# A nanobody against bacterial acyl carrier protein

The target is a bacterial acyl carrier protein, a small carrier of growing acyl chains. The site spans helices and loops, with hydrophobic side chains bordered by acidic ones.

Target sequence: MAEIKDKIRSFIVEDFLFGDDQGLEDTTSFLDEGIIDSTGMLELISFLEEQFSIEIADDEMVPENLDSISNVLSFLNRKLGSD

Starting nanobody: QVQLVESGGGLVQPGGSLRLSCAASGSIGRVLIMGWYRQAPGKQRELVAHIIGAGFLFYADSVKGRFTISRDNAKNTVYLQMNSLKPEDTAVYYCNEVSPKNARSSINGRGVTDSWGQGTQVTVSS

In silico complex, binder last:
Amino acid sequence: MAEIKDKIRSFIVEDFLFGDDQGLEDTTSFLDEGIIDSTGMLELISFLEEQFSIEIADDEMVPENLDSISNVLSFLNRKLGSD
Amino acid sequence: QVQLVESGGGLVQPGGSLRLSCAASGSIGRVLIMGWYRQAPGKQRELVAHIIGAGFLFYADSVKGRFTISRDNAKNTVYLQMNSLKPEDTAVYYCNEVSPKNARSSINGRGVTDSWGQGTQVTVSS
Repeated sequence: MAEIKDKIRSFIVEDFLFGDDQGLEDTTSFLDEGIIDSTGMLELISFLEEQFSIEIADDEMVPENLDSISNVLSFLNRKLGSD
Repeated sequence: QVQLVESGGGLVQPGGSLRLSCAASGSIGRVLIMGWYRQAPGKQRELVAHIIGAGFLFYADSVKGRFTISRDNAKNTVYLQMNSLKPEDTAVYYCNEVSPKNARSSINGRGVTDSWGQGTQVTVSS
């Protein structure tokens, strides 16, 4: 899980924060803080599907699953654990 | 090979409301974004609203609080409820759909495809 968290955090920092991780906490909202826009959310979804060999369904594309590092980690635990 | 058909445009007075619909048909694969853009004469096309999946909603600042995008979960149809319309909302409104080139593509690595409707005119005039 820590390795997965590091992958997710690195992707967010590199792709959306231009390498600047100031203010990015595990619970920081991607939408409320303006870190990720609509194209950015597509990039995040595609990154998760590719890195973890999963398919994210339309009904899973909700803020409860994807709007923070913590949300993504909880979602991945459910998705990978239920396989 | 997705076809998008907009409807619901028209002439309305300032302060009025319209509801736009966009129905997707054809070879409908995995749809990542549906949404609305608009273009006024002599201006660049601009984003109005996007919806991703079941719950991510994005709005241009100029329409926040007045416009609501929604999606019929059982259909490939997206709606734009436009309230408190202003003359500056006058434009052709285009439906847009964004899909990966294949089911596992990312925008950064493998690209996306865009599909566009033909547009529906919205005119806000007293």

Numbering is sequential along each chain, not by an antibody scheme. All structures and outcomes here are computed, not measured. Each variant is compared with the working design, the best so far, and substitutions are always in the binder.

## The binder's loops across the site

What happens to predicted affinity when G53->L and R110->H are introduced? It falls. G53 in CDR2 grazes the target's D58 and M61, while R110 in CDR3 has no steady contact. The variant has no reliable pose, so crowding by leucine is only a guess.

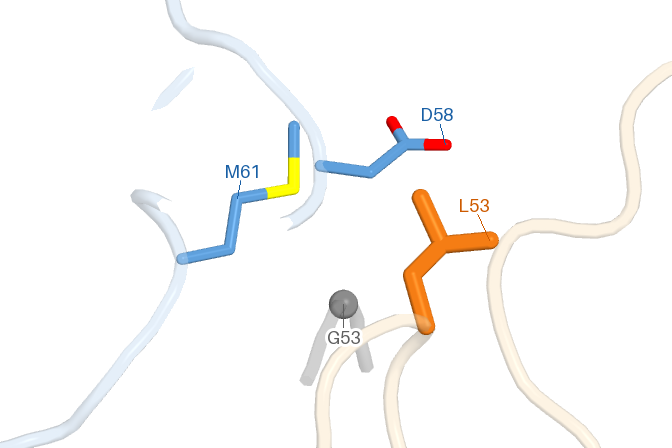
G53->L near the target's D58 and M61, with the old side chain gray, the new one orange and target residues blue. Only one of the repeated predictions is pictured each time, with dashes for its possible hydrogen bonds; only those that persist from model to model count as bonds in the text.

Is modelled binding worse or better with G55->S and F56->M in CDR2? Neither. Serine loses the backbone hydrogen bond from G55 to the target's M61. Methionine keeps phenylalanine's hydrophobic contacts with the target's M41, M61, V62, P63 and L66, though not L31. The binder's L32 gains contact with M61, perhaps compensating.

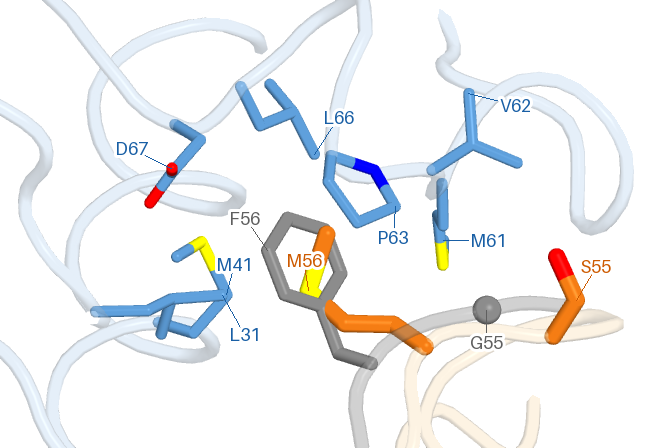
G55->S and F56->M with the target's L31, M41, M61, V62, P63 and L66.

Do R30->F and F58->H sacrifice predicted binding strength? Yes. R30 in CDR1 forms a salt bridge with the target's E49 and a hydrogen bond to its I56 backbone, and phenylalanine can make neither. F58 in CDR2 rests on the target's L31, D37 and S38. No dependable pose emerges, and either substitution could be responsible.

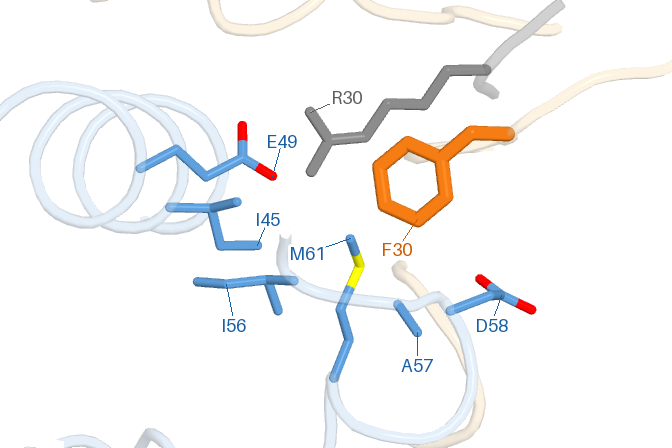
R30->F near the target's E49 and I56.

## CDR3 and the hydrophobic side chains of CDR2

How does computed affinity respond to V98->I and N108->S in CDR3? It holds steady. Position 98 goes from no stable contact to brushing the target's L42, and position 108 trades a glancing touch on E43 for contact with E50. Both shifts seem peripheral.

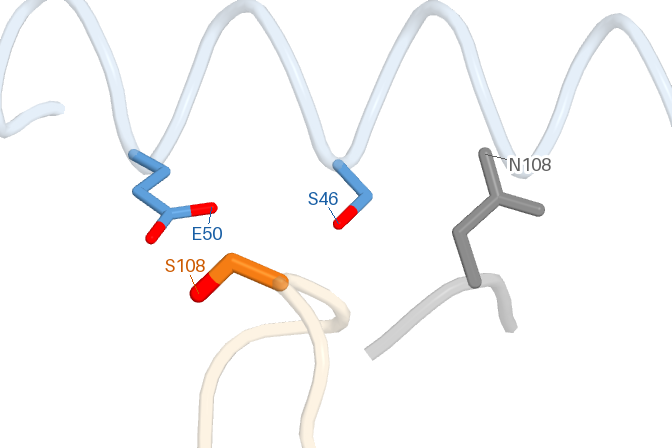
N108->S near the target's S46 and E50, with the old binder laid onto the new pose.

Is predicted binding worse or better with F56->T and N108->S? Worse, and the pose is uncertain. Since S108 is tolerated in the previous variant, suspicion falls on threonine, probably too short and polar for the target's hydrophobic patch around M41 and M61.

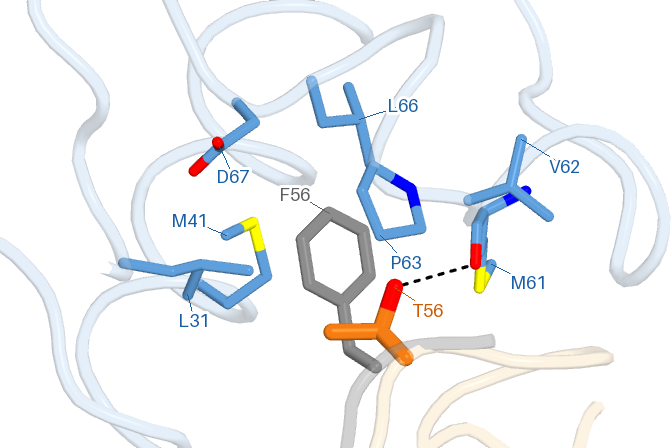
F56->T with the target's L31, M41, M61, V62, P63 and L66.

Do I52->V and R110->F cost modelled strength? No, it is preserved. The shorter valine in CDR2 keeps the target's S38 but loses M41 and L42. Phenylalanine at the previously unengaged position 110 reaches the target's L42, E43 and S46, possibly offsetting that loss.

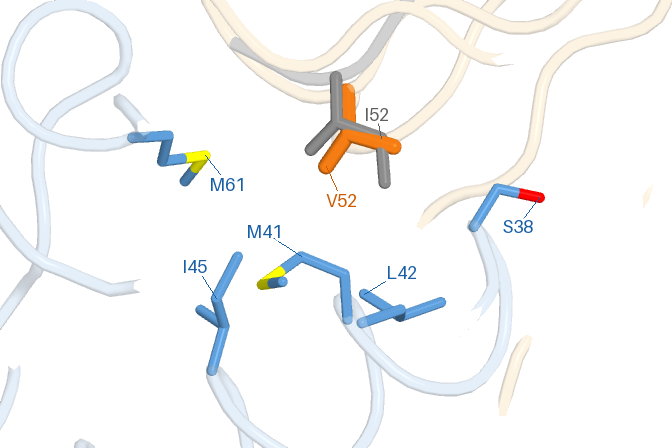
I52->V with the target's S38, M41 and L42.

What happens to predicted affinity with S106->D and R110->L in CDR3? It stays level. Position 106 loses its faint contact with the target's S46 and E50, while L110 settles against T39. Neither seems to matter much.

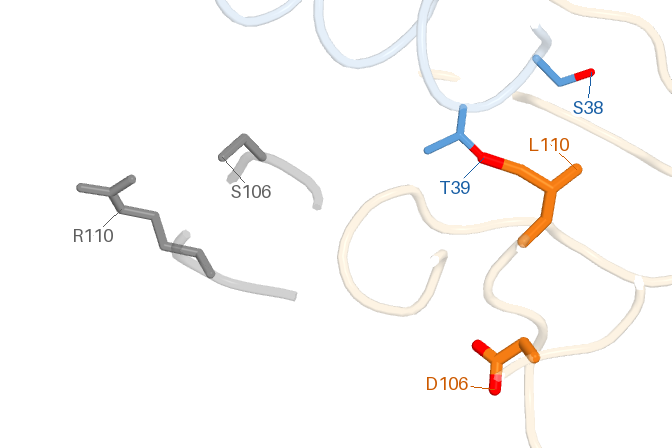
S106->D and R110->L with the target's S38 and T39, the old binder laid onto the new pose.

Is computed binding worse or better with I107->V and R110->S? It is about the same. I107 in CDR3 lies against the target's L42, whereas valine only skims E43, and S110 remains unengaged. This L42 contact appears dispensable.

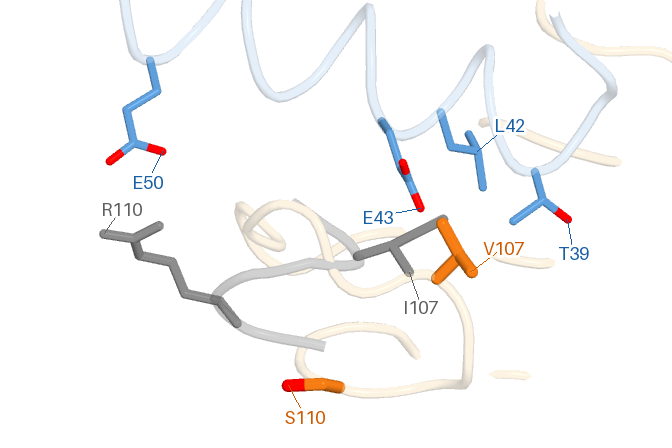
I107->V and R110->S with the target's T39, L42 and E43.

Do I52->V and F56->M together sacrifice predicted strength? No, strength improves, and this becomes the working design. V52 again keeps only the target's S38, while M56 covers the whole patch that F56 does, L31 included. Flexible methionine may fit better beside a smaller neighbour, but the contacts do not explain the gain, and neither substitution is tested alone.

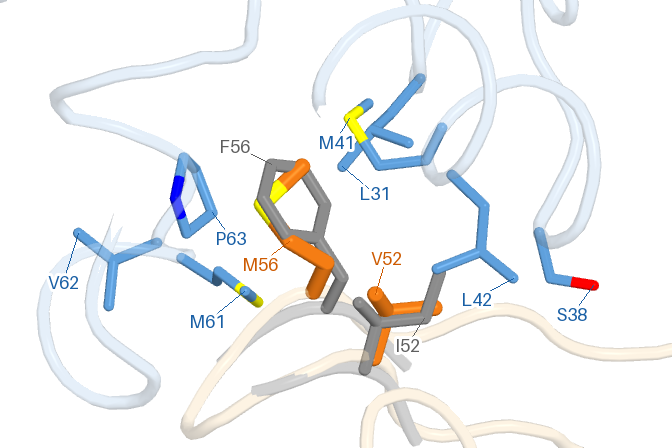
I52->V and F56->M with the target's L31, S38, M41, L42 and M61.

## The CDR2 backbone and the charged rim

What happens to modelled affinity with G55->L and S105->G? It falls. L55 keeps the backbone hydrogen bond to the target's M61 and adds contact with V62, while position 105 in CDR3 stays unengaged. The contacts give no reason, though a bulky residue might strain CDR2, or glycine loosen CDR3.

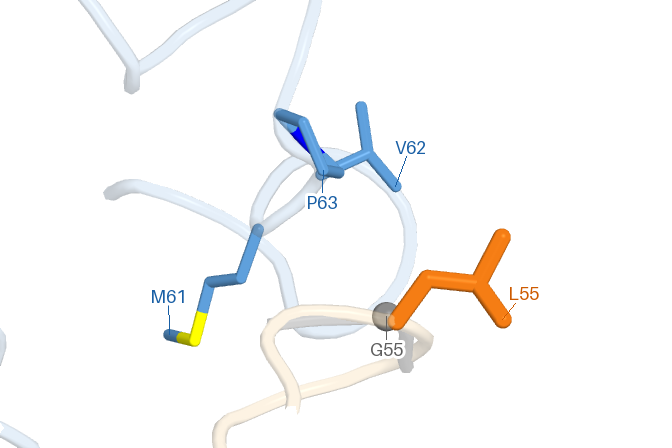
G55->L with the target's M61, V62 and P63.

Is predicted binding worse or better with G55->Q and F58->V? Far worse. Q55 loses the backbone bond to the target's M61. V58 keeps S38 but gives up the ring's contacts with L31, D37 and M41. The binder's R30 switches its salt bridge from the target's E49 to D58, and framework R71 loses its own to D58. The interface seems to shift broadly, and neither substitution can be singled out.

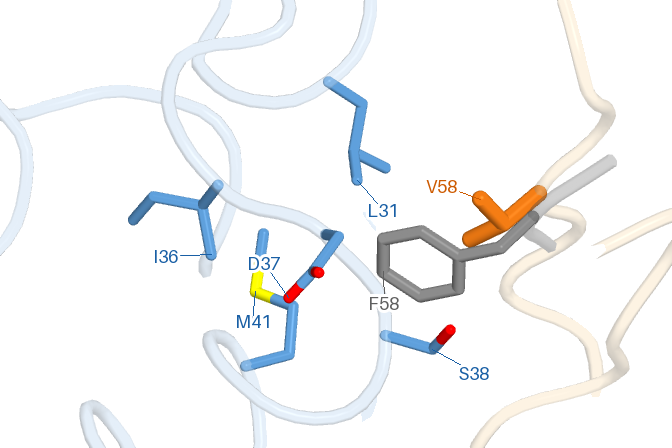
F58->V with the target's L31, D37, S38 and M41.

Do A54->G and R104->G sacrifice computed strength? Yes. G54 in CDR2 keeps the backbone bond to the target's D58 and takes over the one to M61 from G55, while the binder's R71 loses its salt bridge. Position 104 in CDR3 makes no steady contact either way. Added flexibility may let CDR2 slip.

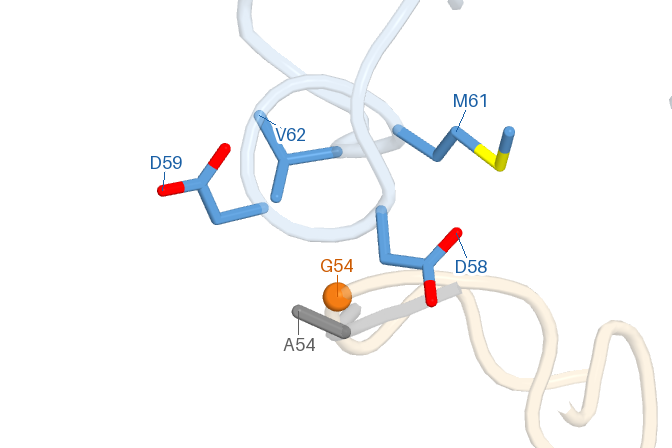
A54->G with the target's D58 and M61.

How does predicted affinity respond to R30->L and G53->N? It drops sharply, and no trustworthy pose remains. Leucine cannot replace arginine's bonds to the target's E49 and I56, and asparagine adds bulk beside its D58 and M61. Every variant changing position 30 or 53 fares badly, though neither is changed alone.

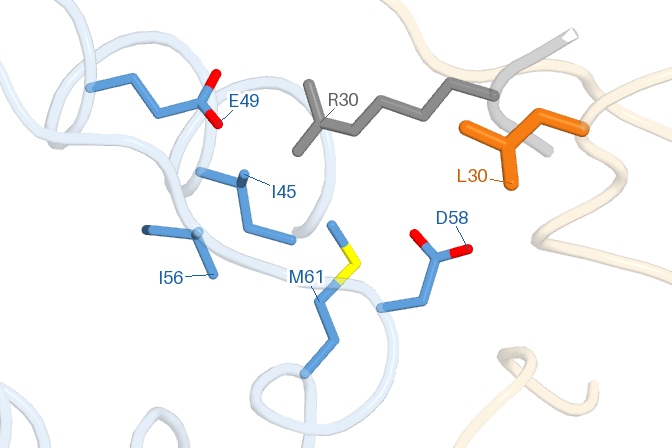
R30->L near the target's E49 and I56.

## CDR1 and CDR3 beside the target's S38 to E50

Is modelled binding worse or better with R104->V and S106->K? Neither. Position 104 stays unengaged, and K106 loses serine's light touch on the target's S46 and E50. Lysine finds no steady acidic partner, which may be why its charge brings nothing.

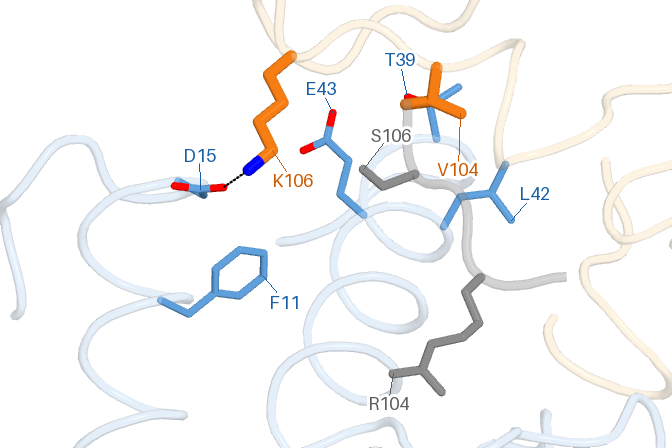
R104->V and S106->K with the target's T39, L42 and E43, the old binder laid onto the new pose.

Do I33->R and S106->D sacrifice predicted strength? No, it improves, and both enter the working design. I33 in CDR1 simply lies against the target's S38 and L42. Arginine keeps the L42 contact and hydrogen-bonds to S38 and T39, and the binder's V52 replaces its L32 against L42. D106 sits near the like-charged E50 of the target and appeared in an earlier neutral variant, so R33 is the likelier contributor.

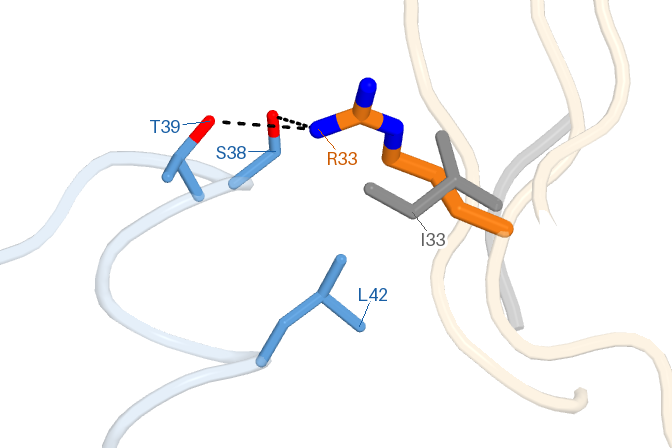
I33->R with the target's S38, T39 and L42.

What happens to computed affinity with R33->I and G109->L? It falls. Isoleucine touches the target's S38 and L42 but cannot make arginine's hydrogen bonds, and the binder's L32 displaces V52 at L42. Position 109 in CDR3 has no steady contact before or after, which again points toward R33.

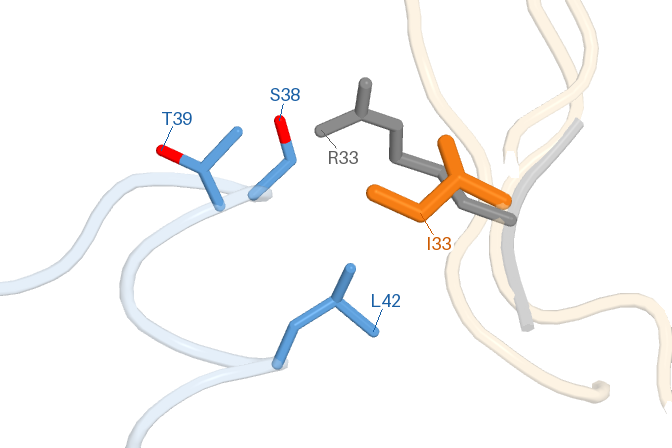
R33->I with the target's S38, T39 and L42.

Is predicted binding worse or better with L32->F and R33->I in CDR1? Worse. F32 presses on the target's L42, which leucine only grazes, but the hydrogen bonds to S38 and T39 vanish and the binder's V52 leaves L42. The added packing apparently cannot make up for those losses.

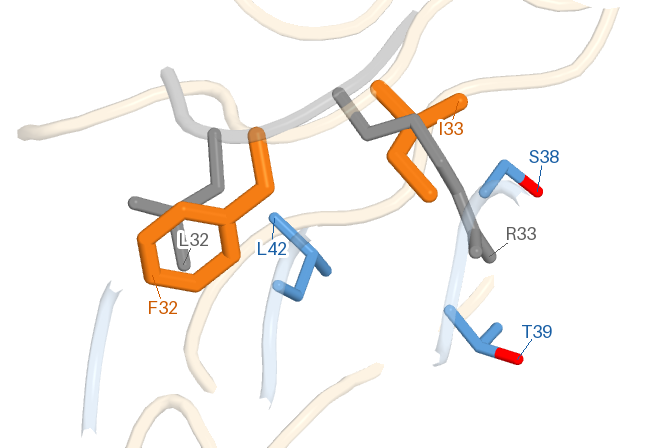
L32->F and R33->I with the target's S38, T39 and L42.

## What the target wants

The best design carries I33->R, I52->V, F56->M and S106->D. It is predicted to bind far better than the start, with moderate confidence in the modelled interface.

Final nanobody: QVQLVESGGGLVQPGGSLRLSCAASGSIGRVLRMGWYRQAPGKQRELVAHIVGAGMLFYADSVKGRFTISRDNAKNTVYLQMNSLKPEDTAVYYCNEVSPKNARSDINGRGVTDSWGQGTQVTVSS

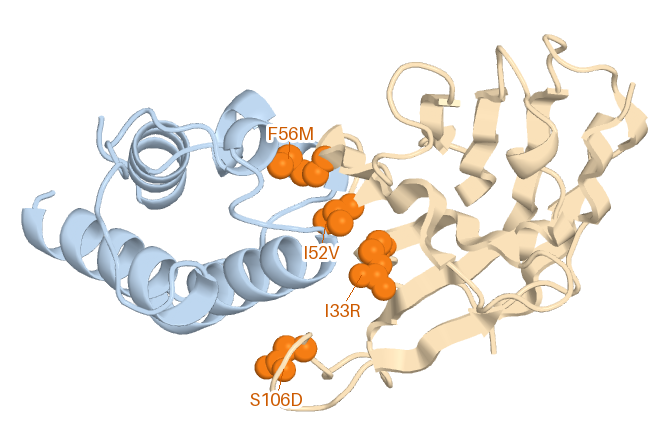
The whole final complex, with the target pale blue, the binder pale orange and side chains that differ from the start as orange spheres.

The predictions favor a hydrophobic centre in CDR2. Binder position 56 suits a long nonpolar side chain, best methionine paired with V52, against the target's L31, M41, M61, V62, P63 and L66. The binder's aromatic F58 covers the neighbouring surface, and its small G53, A54 and G55 lie where backbone bonds form with the target's D58 and M61.

Around that centre, the predictions favor arginines with definite partners: R30 with the target's E49, R71 with D58, and R33 with S38 and T39. The binder's H50 also hydrogen-bonds to S38. CDR3 tolerates many substitutions, and nothing shows that D106 itself helps.

Since substitutions come in pairs, the cautions are inferences. The predictions argue against hydrophobic replacements for R30 or R33, bulk at 53 or 55, glycine at 54, a short polar residue at 56, and smaller side chains at 58.